# Nanobody substitutions against a Staphylococcaceae cupin domain-containing protein

The starting design was a 112-residue nanobody (VHH), modelled against a cupin domain-containing protein from Staphylococcaceae. All structures and binding outcomes here were computed, not measured. Numbering is sequential along each chain and follows no antibody scheme.

Target sequence: MIYNEKNSLKIDNHFGGKGTIEIFKHVSKGDLDTIDMVANVVLPKGSSIGYHLHDKDAEIYNIVRGKGLFTDENKKEHIVGPNDCCVIKKGQSHGIENVGDEDLEFIAILF

Starting nanobody sequence: EVQLVESGGGLVQAGGSLRLSCVASGISISGDTLAWYRQPPGNERDWVATIKKDTPTYADSVKGRFTVSRDNAKNTLYLQMNSLEPEDTATYYCWDFDNNIWGQGTLVTVSS

Modelled complex:
Amino acid sequence: MIYNEKNSLKIDNHFGGKGTIEIFKHVSKGDLDTIDMVANVVLPKGSSIGYHLHDKDAEIYNIVRGKGLFTDENKKEHIVGPNDCCVIKKGQSHGIENVGDEDLEFIAILF
Amino acid sequence: EVQLVESGGGLVQAGGSLRLSCVASGISISGDTLAWYRQPPGNERDWVATIKKDTPTYADSVKGRFTVSRDNAKNTLYLQMNSLEPEDTATYYCWDFDNNIWGQGTLVTVSS
Repeated sequence: MIYNEKNSLKIDNHFGGKGTIEIFKHVSKGDLDTIDMVANVVLPKGSSIGYHLHDKDAEIYNIVRGKGLFTDENKKEHIVGPNDCCVIKKGQSHGIENVGDEDLEFIAILF
Repeated sequence: EVQLVESGGGLVQAGGSLRLSCVASGISISGDTLAWYRQPPGNERDWVATIKKDTPTYADSVKGRFTVSRDNAKNTLYLQMNSLEPEDTATYYCWDFDNNIWGQGTLVTVSS
């Protein structure tokens, strides 16, 4: 089956981040046994997702376009761009900010 | 038929406590990512707390004073608010991220 959600979920201040982000949930909780979400996430210029804990789940951001500042579990900052794969393991925290001039877009997989 | 309904708001003096409830109907909130947001008068909606797989996360402004919890048997999300300050005055909303459903809000007013 082909899934392609055209309507975004718009979230202000996500985990205390800046601005309004958009999430296009293609695969939602309950669609698969082991994956909670597969989505395209769009951060407009200057927006962010706040630093937060993944206690009992893990997440992957695979960067599609733009320039991000990924803050890892040790609070170390990384500049990320297309084809970079950010991995957040169970028990780790992270955040991400758009530090470029265009939209930052990534595929989020939550499991 | 699917809805979230907040209750427990009201007028309270600074230093006091309130417990907000968010009751879901038409869906089960078990296993969902749920959040509390608040909108102070004349301001934008701010994130307060999230509970994901029973792990809470809090905004810095409420950490140590507020506790989010879930009772799956009652299909209810709670926000225990202690040591309330006038700056906590807002309409409080619950949100189900997985189903993208917002409640209608409950007003909390903290007086000095």

The nanobody's CDR3 lay against the target's strands, with Trp95, Phe97 and Asn100 gathered around target Leu9. Framework Trp47 and CDR2 Thr50 rested on Phe15 in a target loop. Elsewhere in CDR2, Lys52 and Lys53 formed salt bridges with target Asp57 and Asp36, respectively. This design served as the first lead.

## 1. Thr55 to Ile

In the presence of Thr55 to Ile, predicted binding appeared diminished. In CDR2, threonine had both packed against target Asp55 and hydrogen-bonded to it. Isoleucine kept the packing but had no hydroxyl for the bond. A purely nonpolar side chain was probably a poor neighbour for the carboxylate.

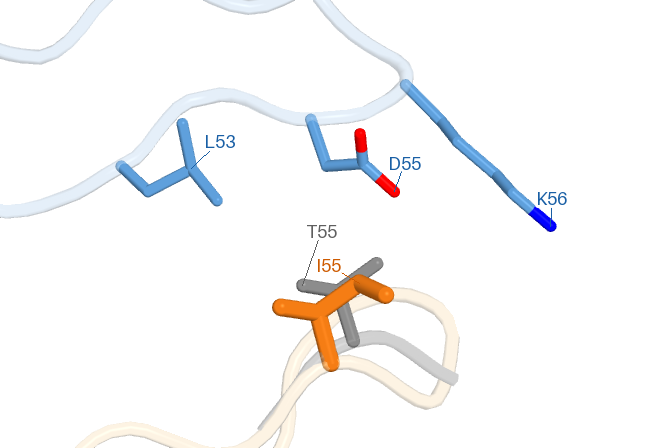
Thr55 to Ile near target Leu53, Asp55 and Lys56, with the old side chain gray, the new one orange and target residues blue. The close-ups each come from a single predicted structure, whose polar contacts are dashed; a bond that most other predictions lack is treated as absent in the text.

## 2. Thr50 to Leu

Introduced into this binder, Thr50 to Leu was a large setback for predicted binding. The CDR2 threonine had rested against target Phe15, whereas the leucine variant could not be placed reliably on the target. Leucine often suits an aromatic partner, but there may have been too little room here.

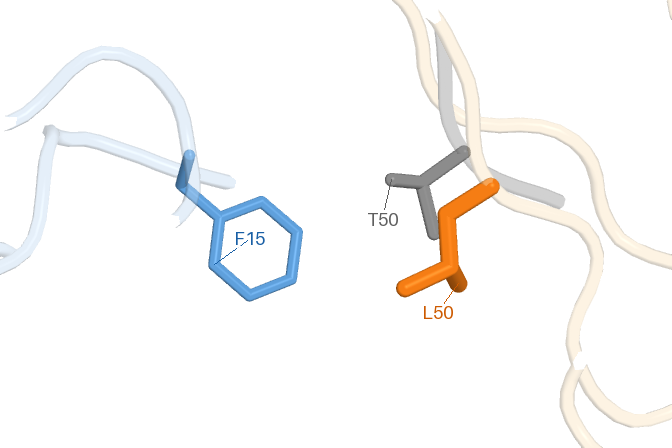
Thr50 to Leu beside target Phe15.

## 3. Lys52 to Thr

The Lys52 to Thr variant's predicted engagement with the target remained about steady. The shorter CDR2 side chain lost the salt bridge to target Asp57 and only grazed that residue and Phe15. Other contacts shifted, including a new bridge from binder Asp32 to target Lys29, which may have compensated. The lead kept its lysine.

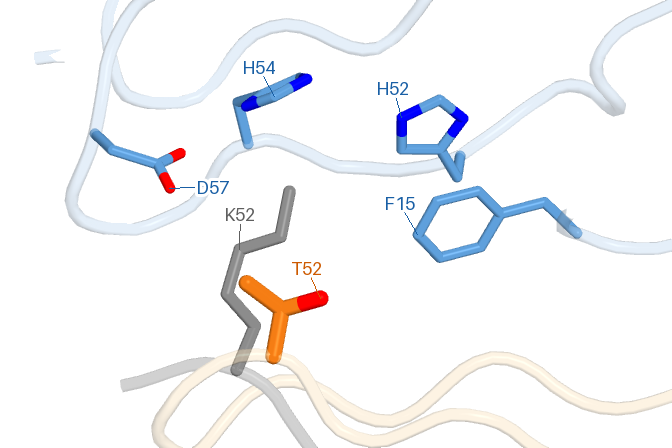
Lys52 to Thr among target Phe15, His52, His54 and Asp57.

## 4. Lys53 to Gln

Lys53 to Gln was a predicted gain for binding. Lysine had bridged to target Asp36 and lain against Lys56 and Asp57, while glutamine settled against target Asp55 and Lys56. Binder Thr33 and Lys52 gained packing on target Phe15, and Asp32 paired with target Lys29, although Thr55 lost its hold on target Asp55.

Removing a positive charge beside target Lys56 may have been worth more than the lost salt bridge. This design became the current lead.

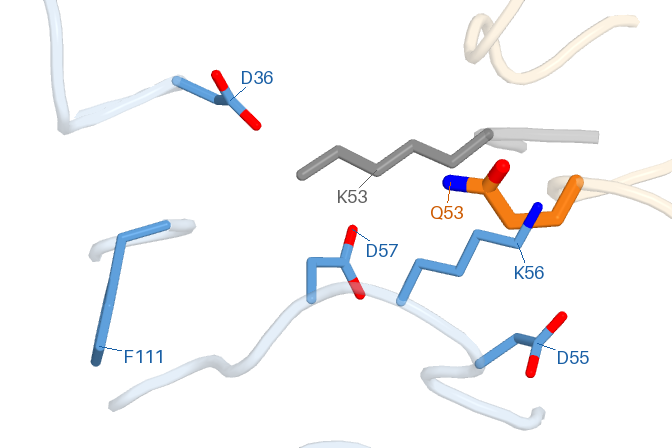
Lys53 to Gln near target Asp36, Asp55, Lys56 and Asp57.

## 5. Asn100 to Ile

For Asn100 to Ile, the computed verdict was destabilizing for binding. Both side chains packed against target Leu9 from CDR3, but with isoleucine present, binder Trp95 lost contact with target Ile11. The branched residue seemed to disturb a neighbour without adding anything of its own.

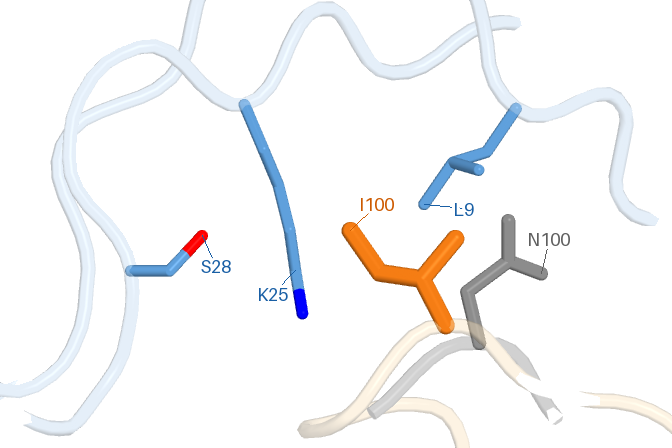
Asn100 to Ile near target Leu9, Lys25 and Ser28.

## 6. Thr55 to Asn and Asp98 to Trp

Judged against the current lead, Thr55 to Asn together with Asp98 to Trp conferred improved predicted binding. Asn55 packed against target Leu53, which threonine had only brushed. In CDR3, Asp98 had made a salt bridge to target Lys29 and a backbone hydrogen bond to Lys25. Tryptophan gave these up and spread across target Lys29, Asp36, Met37 and Leu110.

Binder Trp95 also gained packing on target Leu9, while Gly31 and Asp32 let go of target Lys29. This design alone could not show which substitution helped, and both entered the current lead.

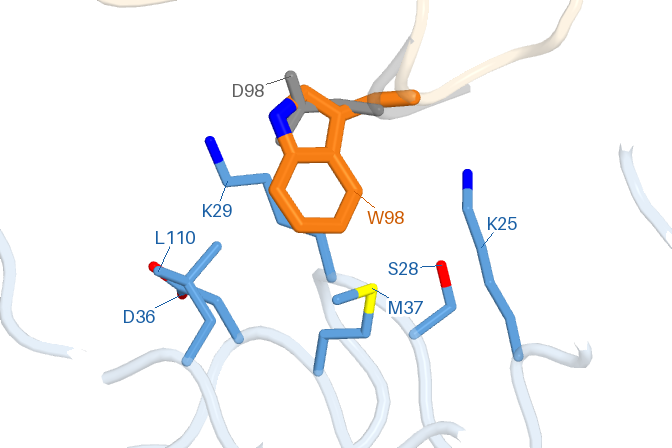
Asp98 to Trp among target Lys25, Lys29, Asp36, Met37 and Leu110.

## 7. Thr57 to Arg and Phe97 to Leu

With Thr57 to Arg and Phe97 to Leu present, predicted binding appeared greatly diminished, and no dependable pose emerged. Thr57 in CDR2 had scarcely reached target Phe15, but Phe97 in CDR3 had nestled among target Leu9, Ile11, His14, Ile23, Lys25 and Met37. Leucine may have underfilled that pocket, though the arginine could also have been responsible.

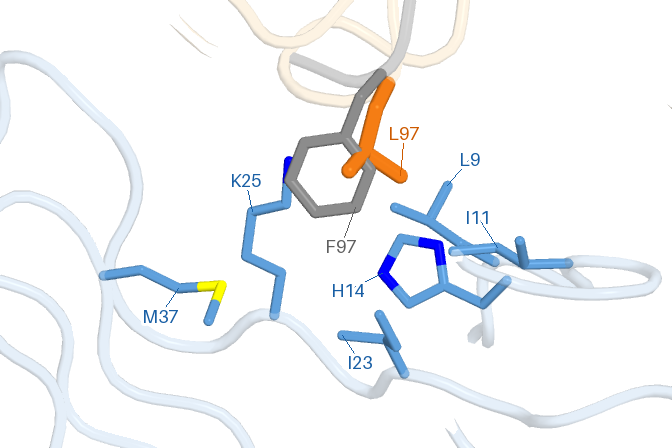
Phe97 to Leu among target Leu9, Ile11, His14, Ile23, Lys25 and Met37.

## 8. Trp98 to Asp

Introduced into the current lead, Trp98 to Asp was a roughly neutral change for predicted binding. Aspartate surrendered the broad packing but restored the salt bridge to target Lys29 and the backbone bond to Lys25. Binder Gly31 and Asp32 re-engaged target Lys29, while Trp95 and Phe97 slipped off target Leu9.

The polar network and the large ring seemed to be comparable solutions. Because this variant retained Asn55, it suggested that asparagine had supplied much of the gain in design 6. Trp98 stayed in the lead.

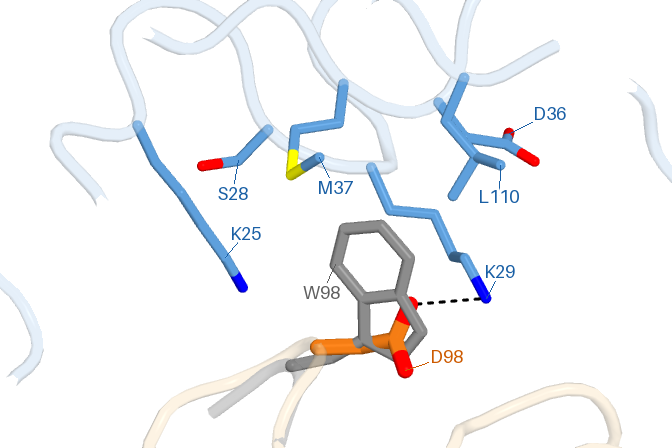
Trp98 to Asp among target Lys25, Lys29, Asp36, Met37 and Leu110.

## 9. Asn100 to Met

The Asn100 to Met variant's predicted engagement with the target faded sharply. Methionine reached target Ile11 as well as Leu9, but binder Trp95 and Phe97 both lost Leu9, and binder Lys52 lost target His52. As with isoleucine, a larger hydrophobic residue here apparently came at the expense of the nearby aromatic packing.

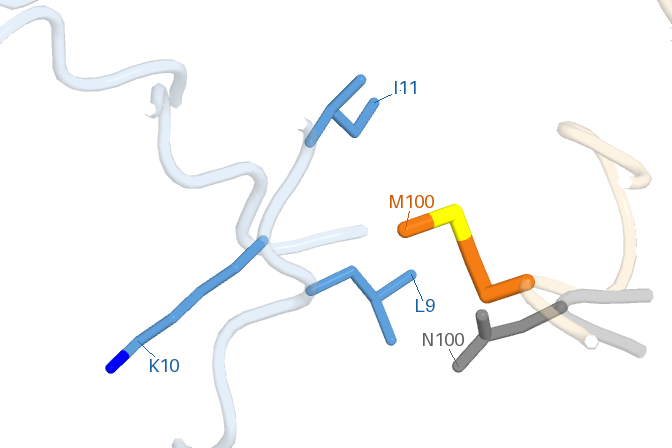
Asn100 to Met beside target Leu9, Lys10 and Ile11.

## 10. Trp98 to Tyr

Trp98 to Tyr was a predicted loss for binding. Tyrosine kept target Lys29 and Leu110 and made the backbone bond to Lys25, but no longer covered Asp36 or Met37. It plausibly fell between the earlier solutions, lacking both tryptophan's breadth and aspartate's charge.

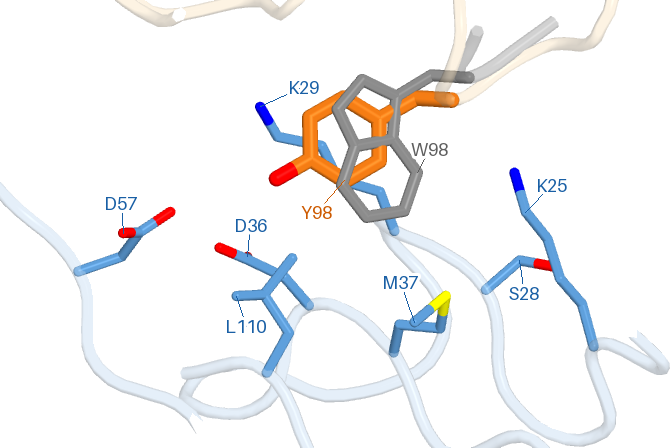
Trp98 to Tyr among target Lys25, Lys29, Asp36, Met37 and Leu110.

## 11. Trp95 to Tyr

The computed verdict on Trp95 to Tyr was strongly destabilizing for binding. Tryptophan had covered target Leu9 and Ile11, and the tyrosine variant yielded no trustworthy bound arrangement. An aromatic ring alone was apparently insufficient, and these aliphatic side chains may have needed the wider indole surface.

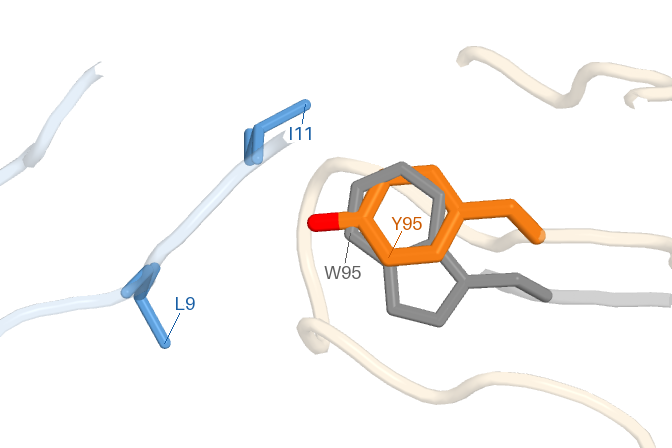
Trp95 to Tyr beside target Leu9 and Ile11.

## 12. Thr33 to Ser

Against the current lead, Thr33 to Ser conferred diminished predicted binding. The CDR1 threonine had packed on target Phe15, whereas serine made no lasting contact with the target. The residues differ by just a methyl group, which probably supplied the reach to the ring.

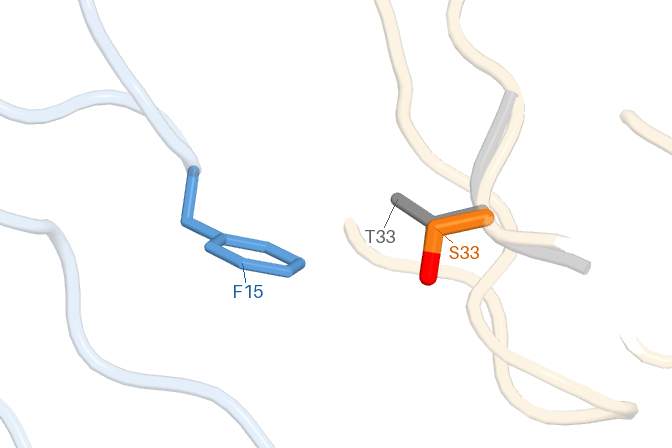
Thr33 to Ser beside target Phe15.

## 13. Phe97 to Trp

In the presence of Phe97 to Trp, predicted binding appeared reduced. Tryptophan touched the same target residues as phenylalanine and preserved the backbone hydrogen bond to target Lys25. The contacts therefore did not explain the loss, although a bulkier ring could have fitted less comfortably.

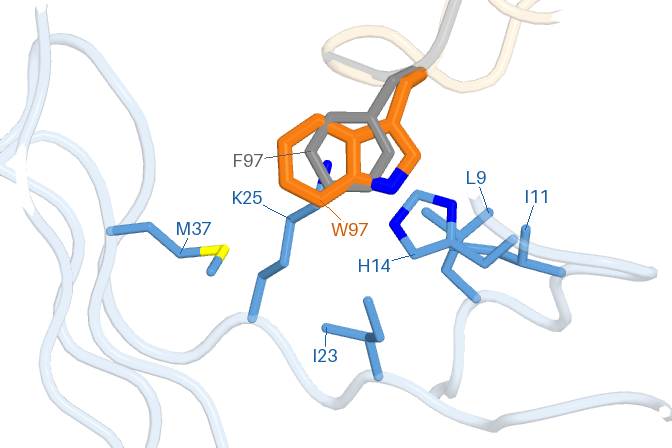
Phe97 to Trp among target Leu9, Ile11, His14, Ile23, Lys25 and Met37.

## 14. Trp95 to Thr and Phe97 to Trp

Introduced together, Trp95 to Thr and Phe97 to Trp were a major setback for predicted binding. Thr95 made no stable target contact, abandoning Leu9 and Ile11. Trp97 kept most of its pocket but lost its packing on target Lys25, and binder Asp32 regained its bridge to target Lys29. Since Trp97 alone had cost less, removing the ring at position 95 probably accounted for the additional drop.

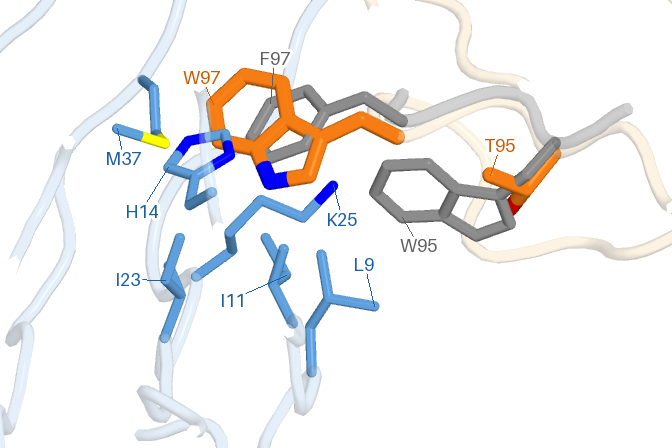
Trp95 to Thr and Phe97 to Trp near target Leu9, Ile11, His14, Ile23, Lys25 and Met37.

## 15. Thr57 to Tyr

The Thr57 to Tyr variant's predicted engagement with the target intensified. Where threonine had merely skimmed target Phe15, tyrosine packed against both Phe15 and His52 and hydrogen-bonded to the backbone of target Leu53. Its ring and hydroxyl seemed well matched to a site offering aromatic neighbours and a backbone partner.

The rest of CDR2 adjusted too. Lys52 bonded to the target Leu53 backbone and Asn55 to target Asp55, while some contacts with target Leu53, His54 and Lys56 lapsed. This design became the current lead.

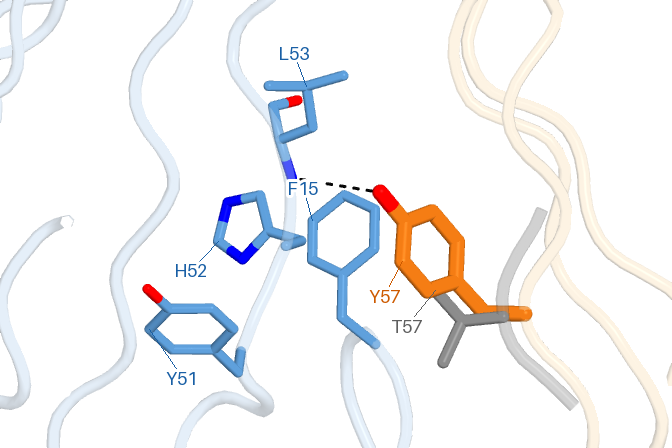
Thr57 to Tyr among target Phe15, Tyr51, His52 and Leu53.

## 16. Tyr57 to Arg

Tyr57 to Arg was a large predicted loss for binding. Arginine packed on target Phe15 and bonded to its backbone, but missed target His52 and Leu53. Binder Trp47 came away from target Phe15, and the hydrogen bonds recently gained by Lys52 and Asn55 disappeared. The flexible, charged chain apparently could not support the surrounding contacts as tyrosine had.

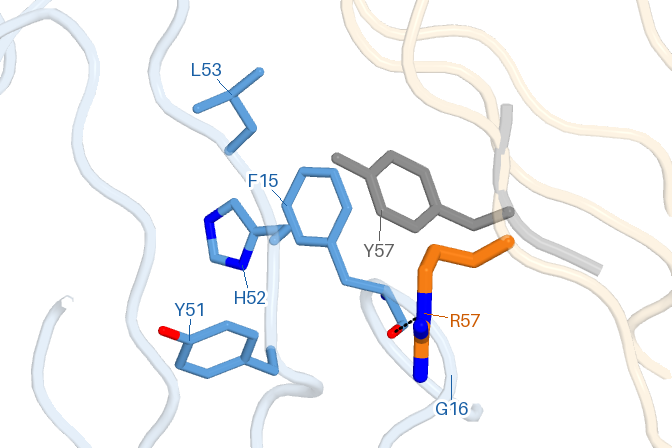
Tyr57 to Arg near target Phe15, Gly16, His52 and Leu53.

## 17. Thr33 to Ser

For Thr33 to Ser, now in the lead carrying Tyr57, the computed verdict was destabilizing for binding. Serine again failed to hold the contact with target Phe15. The tyrosine's packing on that ring did not seem to make the threonine methyl group dispensable.

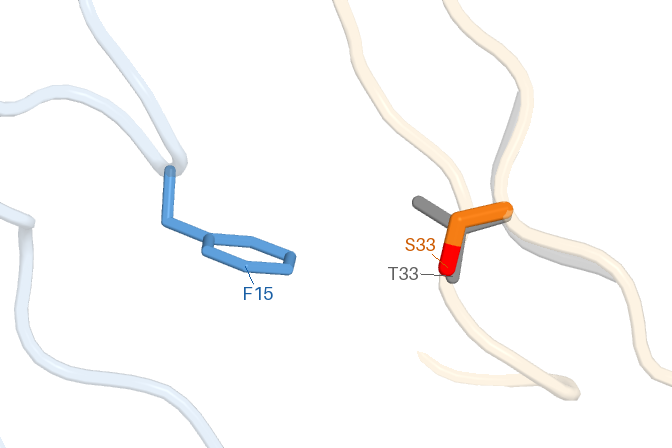
Thr33 to Ser next to target Phe15.

## 18. Tyr57 to Gly and Phe97 to Arg

Judged against the current lead, Tyr57 to Gly with Phe97 to Arg conferred greatly diminished predicted binding, leaving no credible pose. Glycine removed the side chain that had met target Phe15, His52 and Leu53. Arginine put a charge where phenylalanine had lain among target Leu9, Ile11 and Ile23, close to Lys25. Either could have been damaging, and their effects were not separated.

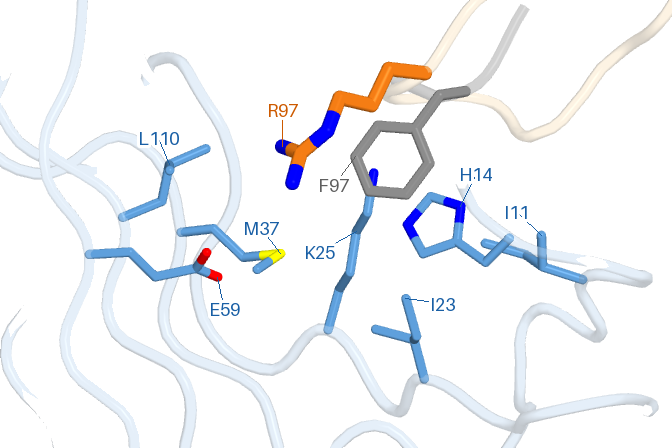
Phe97 to Arg near target Ile11, His14, Ile23, Lys25 and Met37.

## The final design

Design 15 was the best overall, with a confidently modelled interface and far better predicted binding than the start. It carried Lys53 to Gln, Thr55 to Asn, Thr57 to Tyr and Asp98 to Trp.

Final nanobody sequence: EVQLVESGGGLVQAGGSLRLSCVASGISISGDTLAWYRQPPGNERDWVATIKQDNPYYADSVKGRFTVSRDNAKNTLYLQMNSLEPEDTATYYCWDFWNNIWGQGTLVTVSS

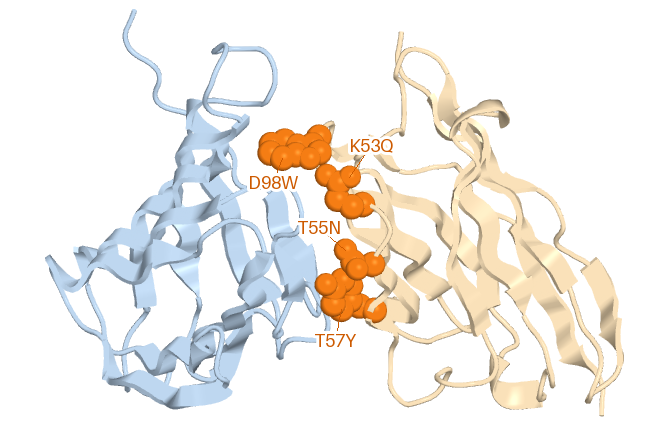
The final complex, with the target pale blue, the binder pale orange and side chains that differ from the start as orange spheres.

## What the predictions favored

On the target's strands, the predictions favored closely fitted aromatics: binder Trp95 over Leu9 and Ile11, and binder Phe97 in the pocket extending to Ile23 and Lys25. The small, polar Asn100 suited the edge of this cluster. Binder position 98 accepted either tryptophan for broad packing or aspartate for pairing with target Lys29.

Target Phe15 was the other centre of the interface, surrounded by binder Thr33, Trp47, Thr50, Lys52 and Tyr57. Here the predictions favored compact threonines at 33 and 50, and a tyrosine at 57 that also reached target His52 and the Leu53 backbone. Beside target Asp55 and Lys56, they favored the neutral, polar Gln53 and Asn55 on the binder.

The binder changes to avoid were smaller side chains at 33 and 95, extra bulk at 50 and 97, isoleucine at 55, arginine at 57, tyrosine at 98, and larger hydrophobic residues at 100.